Substitutions in a nanobody against 6-carboxy-5,6,7,8-tetrahydropterin synthase

The target, 6-carboxy-5,6,7,8-tetrahydropterin synthase from Phycisphaerae: MRLQRDVMPFQIASVRKFCAAHALKLYDGSMEPVHGHNWRVQVRVSADKLDAIGVVMDFHELEHLIDQLVVPWHNRHLNECPPFTTELNPTAENVAFHIGRSLKLPSGVTLLSVEVWETDENSALFEL

The starting binder, a 112-residue nanobody: EVQLVESGGGLVQAGGSLRLSCVASGITVSENDLAWYRQPPGNERDWVATIFEENTFYADSVKGRFTVSRDNAKNTLYLQMNSLEPEDTATYYCWDHYSKIWGQGTLVTVSS

A model of the two together, with the target as the first chain:
């Protein structure tokens, strides 16, 4: 409420989708059965001022940057894809975190959040 | 009540092909997250393939040789197995993620 909105006058968001299977390591150390989701990823970015044509950044460029991260996961089993080939569980939270830490945004553009839905009803949010 | 019934297993020579079937009742195969698993003799169940909506996913060990598909009119899931190897010998199970129900399995034996 206080007040972050007042210092970030312009925001845009883009949504990208990919389909991937995953399996989580559960609290007892066992692996759940592999299953698929249609993942939805929303990236929100901001700028203090608009550029020469009046935008935060080109939507097609934002889409491209997100796709560079998620297209390699499309139609794959996430546990077999970096960074999830390690002990990192491919949870919606870790997917959101990895995207957020890996995006290479243009100068003057700040990441606000990455939100990831593994179903229409359930999401995880990573904020900076 | 959800039931999954596998069939089509048998003895096949290495390099051969088989098609397994999983007939479902109590669910609609077009709408569900369905999978094939296998259990080699004396070992744990291993994931083989999953079909979810329009997409298919495969374990690295079977990619390029096995194809999962479904026939919505017959409410049946298939596993087409080509270029079979002795290491593919296992009992093959159908799994529905939503109901958490397994079929009773069908045995595949690949001779060298």
């Amino acid at each position: 409420m206080r007040l972050q909105r007042d210092v970030m006058p312009f925001q845009i968001a883009s949504v990208r989708k990919f389909c991937a299977a995953h399996a989580l390591k559960l609290y007892d150390g066992s692996m759940e059965p592999v299953h698929g989701h249609n993942w939805r990823v929303q990236v929100r970015v901001s700028a203090d001022k608009l550029d020469a044509i009046g935008v935060v950044m080109d939507f097609h460029e934002l889409e491209h940057l997100i796709d560079q991260l998620v297209v390699p996961w499309h139609n794959r089993h996430l546990n077999e894809c970096p960074p999830f080939t390690t002990e990192l569980n491919p949870t919606a939270e870790n997917v959101a975190f990895h995207i957020g830490r890996s995006l290479k945004l243009p100068s003057g553009v700040t990441l606000l959040s990455v939100e990831v839905w593994e179903t229409d009803e359930n999401s995880a949010l990573f904020e900076l | 009540e959800v039931q999954l019934v596998e069939s089509g297993g048998g003895l096949v020579q290495a390099g051969g092909s088989l098609r397994l079937s999983c007939v479902a009742s109590g669910i609609t195969v077009s709408e569900n997250d369905l999978a094939w698993y296998r259990q080699p003799p004396g070992n744990e169940r291993d994931w083989v393939a999953t079909i979810f909506e329009e997409n298919t996913f495969y374990a690295d060990s079977v990619k390029g040789r096995f194809t999962v598909s479904r026939d919505n009119a017959k409410n049946t899931l298939y596993l087409q197995m080509n270029s079979l190897e002795p290491e593919d010998t296992a009992t093959y199970y159908c799994w529905d993620h939503y109901s958490k129900i397994w079929g009773q399995g069908t045995l595949v034996t690949v001779s060298s």

The site comprised target strand residues Cys19 to Ala21 and His35 to Asn38, neighbouring loop residues including Pro33, Val34 and Asn75 to His77, and Glu80 in a helix. All structures and binding outcomes came from computation, with nothing measured. Numbering ran sequentially along each chain, without an antibody scheme.

At the start, the binder's CDR2 laid Phe52, Asn55 and Phe57 around target Cys19, while its Glu53 hydrogen-bonded to target Asn38. Asp33 in CDR1 and His97 in CDR3 both met target His35. The binder's Tyr37 and Trp95 rested against target Pro33, and its framework Trp47 against target Val34 and His77. Below, target residues are always labelled as such, and all others belong to the binder.

1. F52G/H97S diminished predicted affinity relative to the starting design, which remained the current lead. Phe52 had covered target Cys19, Gly36 and His37, and His97 had leaned on target His35. The variant could not be placed reliably. Removing both rings plausibly cost too much contact surface, though their shares could not be separated.

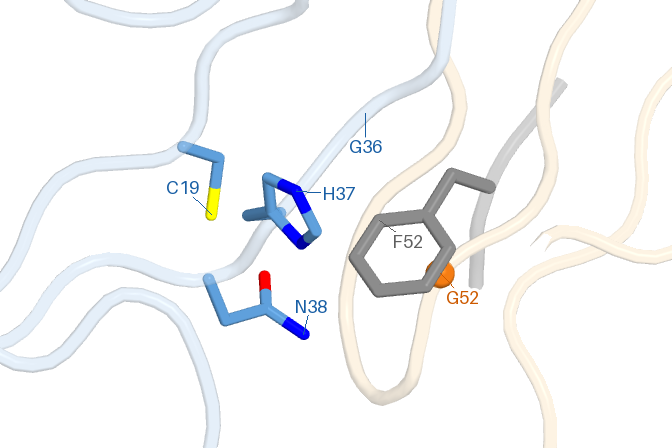
F52G beside target Cys19, Gly36, His37 and Asn38, with the old side chain gray, the new one orange and target residues blue. Throughout, dashed lines are the polar contacts of just the one model drawn; the text goes by what most predictions agree on, which may be fewer bonds.

2. By the model's reckoning, D33E/N55I was a far stronger binder than the current lead, and both substitutions were carried forward. Glu33, one methylene longer than aspartate, kept the contact with target His35 and the hydrogen bond to the backbone of target Gly36. Ile55 still met target Cys19 and also reached target Asn75. Either an easier reach for the carboxylate or the added packing could have helped.

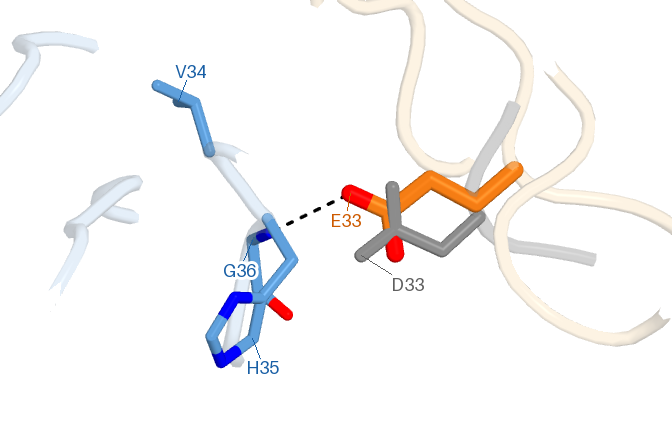
D33E beside target Val34, His35 and Gly36.

3. F57I/Y58H outperformed the current lead in the prediction and replaced it. Ile57 gave up target Cys19 but kept target Ala20, Ala21, Asn75 and Arg76, while position 58 in CDR2 only grazed target Glu80 before and after. Phe52 and Ile55 lost some packing, but framework Asp60 gained a salt bridge to target Arg76. The smaller side chain at 57 may have let the binder settle so that these charges paired.

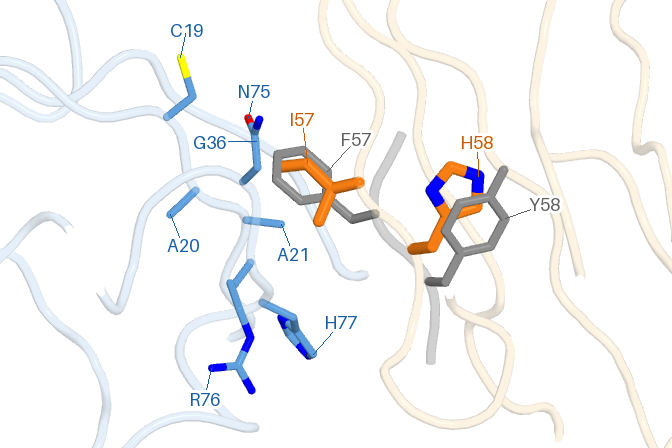
F57I/Y58H with target Cys19 to Ala21 and Asn75 to His77.

4. Per the model, I55V/I57V probably left affinity about unchanged, and the current lead was kept. Val55 still touched target Cys19. Val57 held target Ala21, Asn75 and Arg76, exchanging target Ala20 for target His77. Valine is one carbon smaller than isoleucine but likewise branches at the beta carbon, and both positions appeared to tolerate that trimming.

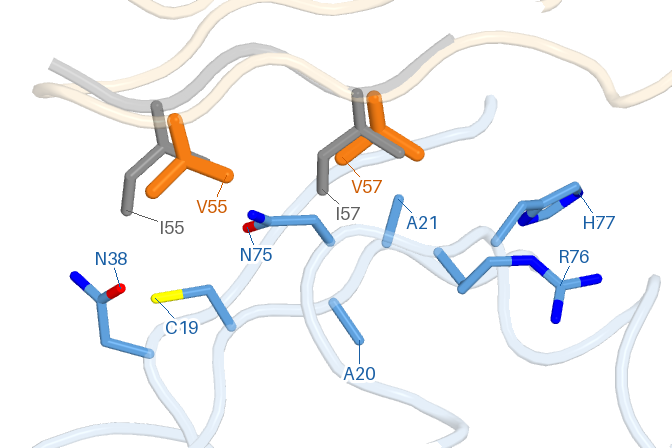
I55V/I57V with target Cys19 to Ala21 and Asn75 to His77.

5. F52Y/I57Y was predicted to be a far worse binder than the current lead. Phe52 had lain against target Gly36 and His37, and Ile57 between the target's Ala20 strand and Asn75 loop. No dependable arrangement emerged for the variant. A new hydroxyl at 52 or a bulky phenol at 57 may have been hard to accommodate.

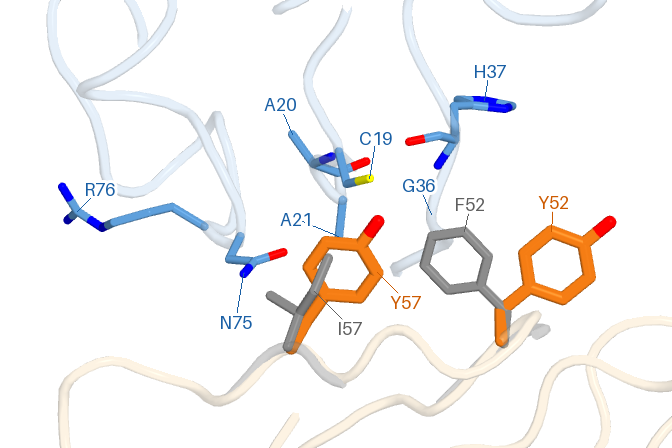
F52Y/I57Y laid onto the earlier design's pose, near target Ala21, Gly36, His37 and Asn75.

6. With I55L/T56H, computed affinity fell far below that of the current lead. Leu55 added target Ala20 and Asn75 to its contact with target Cys19, and Ile57 gained target His77. In the same loop, Thr56 had brushed target Asn75, whereas His56 found no lasting partner. The contacts did not explain the loss, a reminder that wider contact need not mean a better fit.

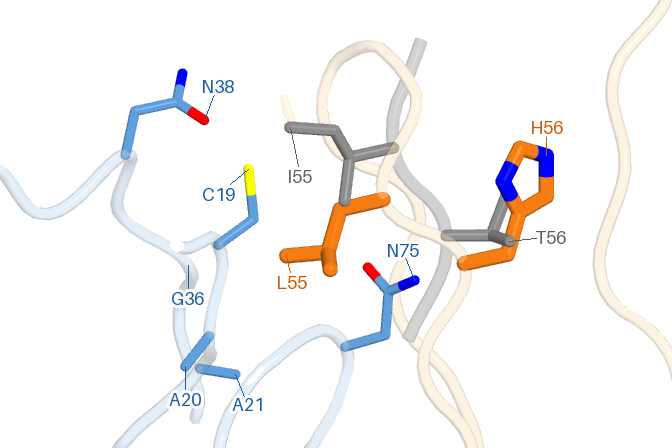
I55L/T56H near target Cys19, Ala20 and Asn75.

7. The model rated E33M/H97S a much weaker binder than the current lead. Both original residues had pressed against target His35, and the variant had no trustworthy placement. Methionine lacks the carboxylate suited to bonding with the backbone of target Gly36, and serine offers little packing surface, so either could have undermined this patch.

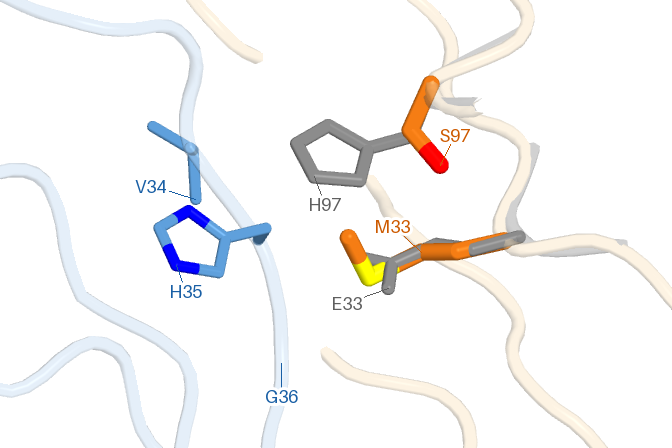
E33M/H97S laid onto the earlier design's pose, beside target Val34, His35 and Gly36.

8. E33D/I57L underperformed the current lead by a wide predicted margin. With the binding geometry now uncertain, neither the bond from position 33 to target Gly36 nor the packing of 57 around target Ala21 could be confirmed. Aspartate had made that bond in the starting design, so it was not excluded outright. Its shorter reach, leucine's different branching, or both may have mattered.

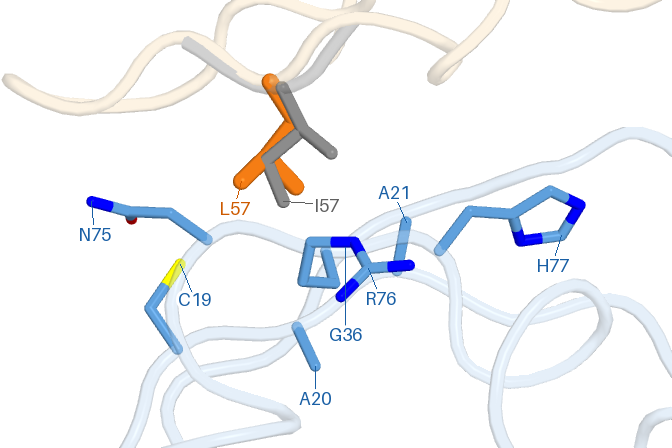
I57L among target Ala20, Ala21, Asn75 and Arg76.

9. According to the model, F52L/E53D probably lowered affinity sharply from the current lead. Leu52 kept target Gly36 but lost target His37, and Asp53 merely skimmed target Asn38, to which Glu53 had hydrogen-bonded. Each substitution preserved chemical class while shortening the side chain, suggesting that reach mattered along this strand.

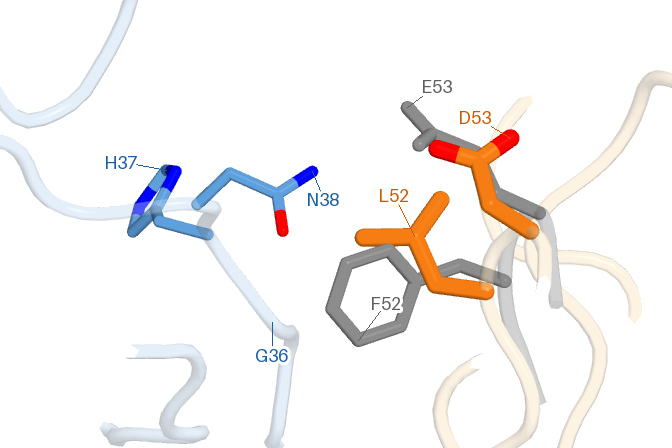
F52L/E53D beside target Gly36, His37 and Asn38.

10. E53L/I57R was modelled as a far worse binder than the current lead. No convincing complex was obtained. Leucine's side chain could not replace the hydrogen bond from Glu53 to target Asn38, and arginine brought a long, positive side chain to where Ile57 had touched target Ala20, Ala21 and Arg76. Crowding and charge repulsion were both plausible.

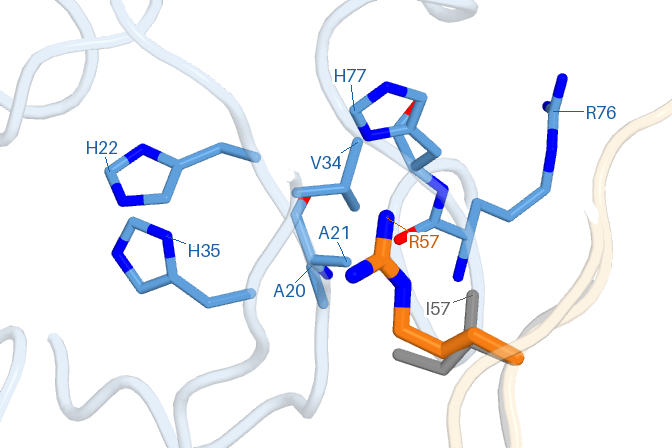
I57R laid onto the earlier design's pose, near target Ala21, Arg76 and His77.

11. For F52Y/T56K, predicted affinity was greatly diminished versus the current lead. Phe52 had covered target Gly36 and His37, with Thr56 lightly touching target Asn75, but the variant's position was unresolved. Tyrosine at 52 had now featured in two large losses, hinting that its hydroxyl was unwelcome. However, so had the replacement of Thr56.

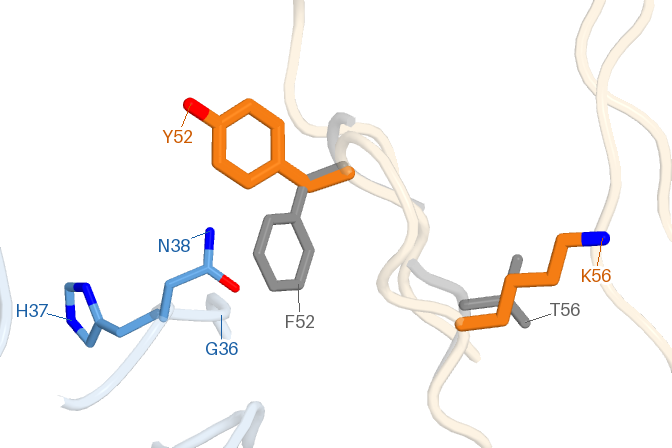
F52Y/T56K with target Gly36, His37 and Asn38.

12. By the model's estimate, F52M/I55N was a stronger binder than the current lead, and it took over that role. Met52 retained target Gly36 and His37 and added target Cys19. The restored Asn55 kept target Cys19 while gaining packing and a hydrogen bond with target Asn75. A flexible nonpolar chain and a well-placed amide could each have contributed, even as Glu53 lost its bond to target Asn38.

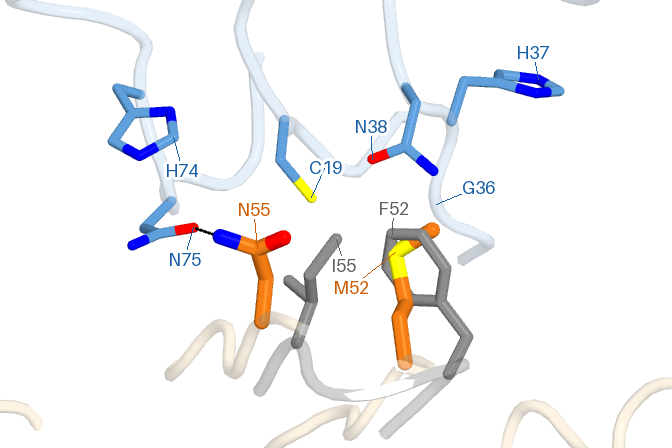
F52M/I55N among target Cys19, Gly36, His37 and Asn75.

13. E53G/I57F fell short of the current lead in the prediction. Position 53 made no persistent contact before or after. Phe57 picked up target Cys19 and Gly36 but lost target Arg76, and Met52 lost target Cys19. The ring seemed to compete with methionine for space, although glycine might also have loosened CDR2.

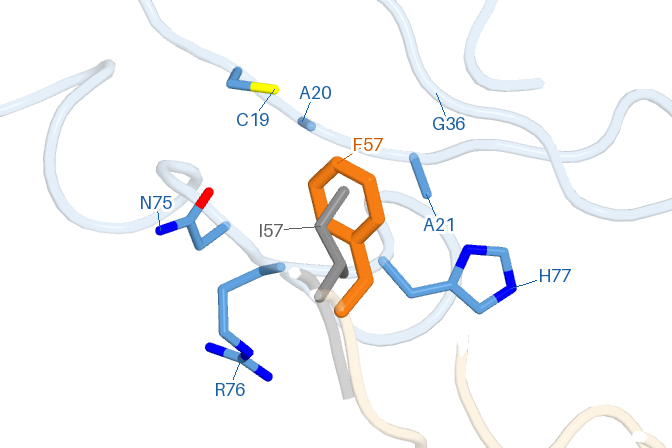
I57F with target Cys19, Ala21, Gly36 and Arg76.

14. Per the model, N32H/I57F probably lowered affinity relative to the current lead. Position 32 in CDR1 had no stable partner in either form. Phe57 again shifted from target Arg76 toward target Cys19 and Gly36, and Met52 again lost target Cys19, although Glu53 regained its bond to target Asn38. The same result with a different companion substitution strengthened the case against the ring.

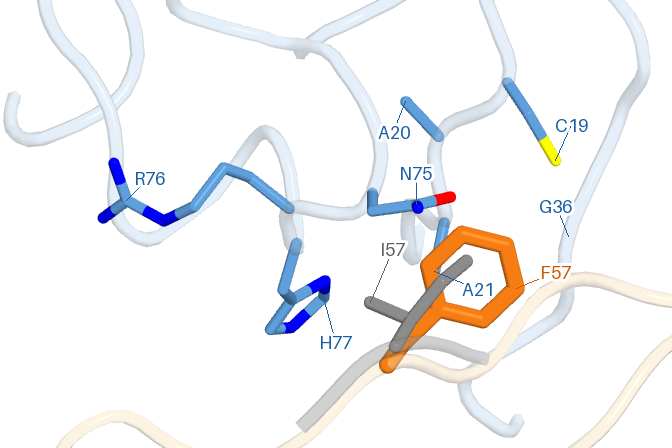
I57F near target Cys19, Ala20, Asn75 and Arg76.

15. M52F/Y98D was predicted to be about as good a binder as the current lead, which stayed in place. Phe52 met the same target residues as methionine, and position 98 in CDR3 remained without a regular contact. Asn55 switched its hydrogen bond from target Asn75 to target Asn38, Glu53 also bonded there, and Ile57 gained target Cys19. The tie suggested that Asn55 had mattered more than Met52 in design 12, provided Y98D was neutral.

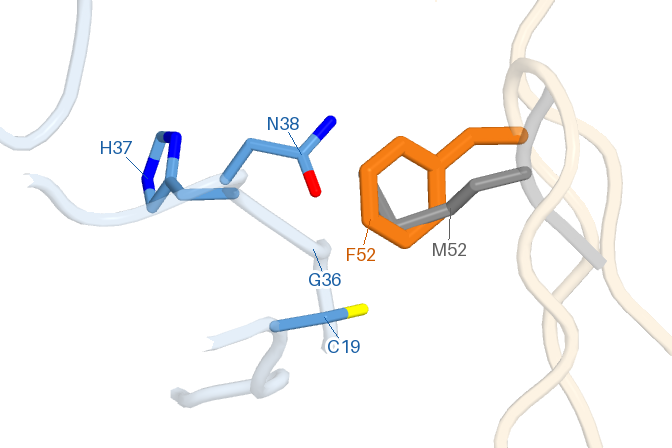
M52F beside target Cys19, Gly36, His37 and Asn38.

16. T56I/I57K left expected affinity far below that of the current lead. The glancing contact of Thr56 with target Asn75 and the packing of Ile57 gave way to a complex too uncertain to interpret. Like arginine, lysine would have put positive charge near the target's alanines and Arg76, though losing the threonine hydroxyl may also have counted.

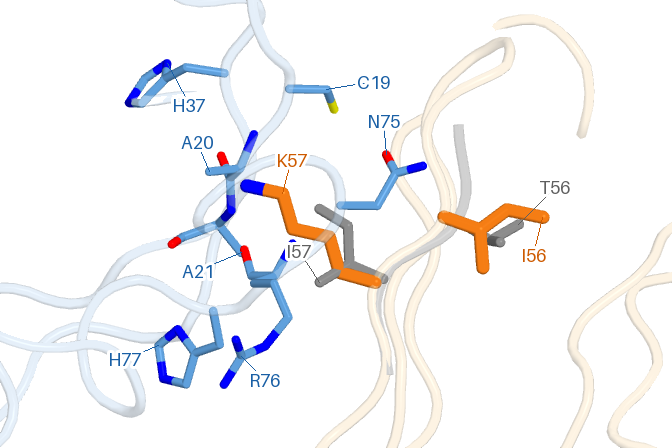
T56I/I57K laid onto the earlier design's pose, near target Ala20, Ala21, Asn75 and Arg76.

17. The model judged E33D/H97D a far weaker binder than the current lead. Asp33 lost its packing on target His35 and its hydrogen bond to target Gly36, which it now scarcely reached. Asp97 hydrogen-bonded to target His35 where histidine had packed. That new bond apparently could not make up for what was lost on this strand.

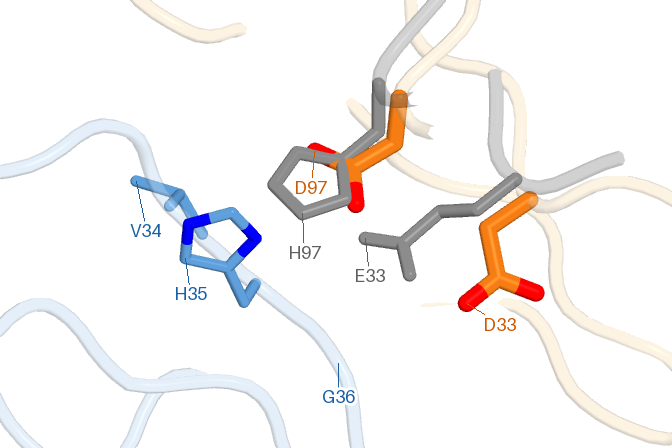
E33D/H97D beside target Val34, His35 and Gly36.

18. M52L/I57F trailed the current lead by a large computed margin. Leu52 lost target Cys19 and His37, keeping only target Gly36, as in design 9. Phe57 once more traded target Arg76 for target Cys19 and Gly36. The drop exceeded those of the other I57F designs, which pointed to leucine's limited reach as an added cost.

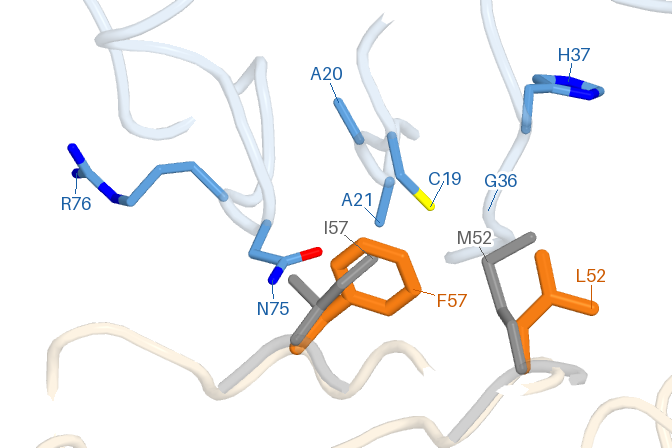
M52L/I57F with target Cys19, Gly36, His37 and Arg76.

19. In the model, I57R/A59S probably reduced affinity steeply from the current lead. Ile57 had nestled against target Ala20, Ala21, Asn75 and Arg76, while Ala59 in CDR2 had only brushed target Glu80. The variant could not be positioned with confidence. Every design with a positive residue at 57 had fared this way, making arginine the likelier cause.

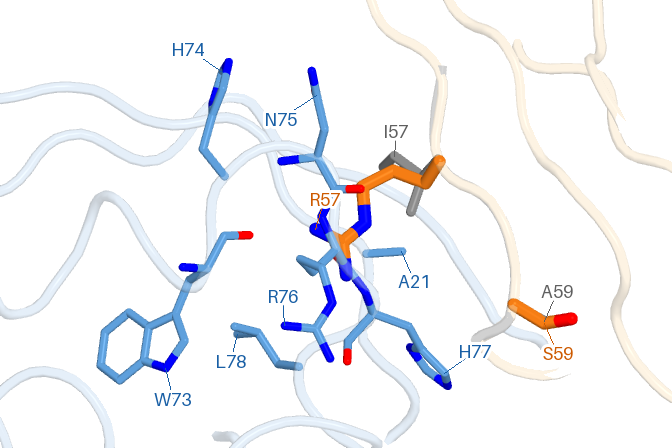
I57R/A59S laid onto the earlier design's pose, near target Ala21, Asn75, Arg76 and His77.

The best overall was design 12: EVQLVESGGGLVQAGGSLRLSCVASGITVSENELAWYRQPPGNERDWVATIMEENTIHADSVKGRFTVSRDNAKNTLYLQMNSLEPEDTATYYCWDHYSKIWGQGTLVTVSS

It carried D33E/F52M/F57I/Y58H, with position 55 back at its original asparagine. Its interface was modelled with confidence, and it was predicted to bind far better than the starting design.

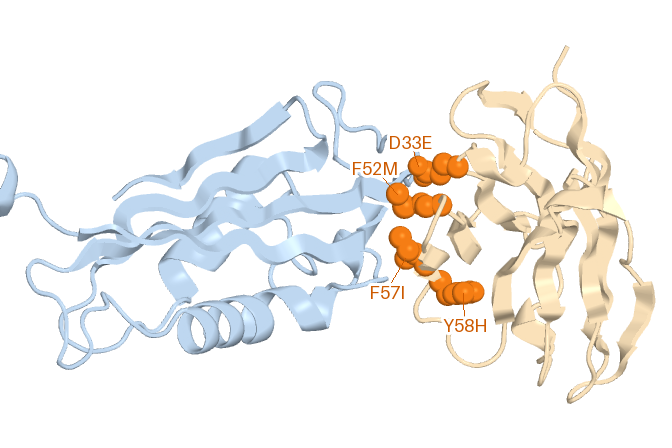
The whole final complex, with the target pale blue, the binder pale orange and side chains that differ from the start as orange spheres.

Because substitutions came in pairs, the preferences at single positions remained inferences. At target His35 and Gly36, the predictions favored Glu33, a carboxylate long enough to reach the backbone, together with the ring of His97. At 52 they favored a nonpolar side chain that reached target His37, either methionine or phenylalanine. At 57 they favored a compact, beta-branched hydrophobic residue, isoleucine or valine, against target Ala21 and the Asn75 loop. Asn55 offered both packing and a hydrogen bond. Framework Trp47, against target Val34 and His77, and Asp60, paired with target Arg76, supported the interface but were never varied.

The predictions disfavored designs with glycine, leucine or tyrosine at 52, leucine or an aromatic or positive residue at 57, or a replacement for Glu33, Thr56 or His97. Overall, they favored well-fitted nonpolar side chains over the target's strands, flanked by polar groups that could reach their partners.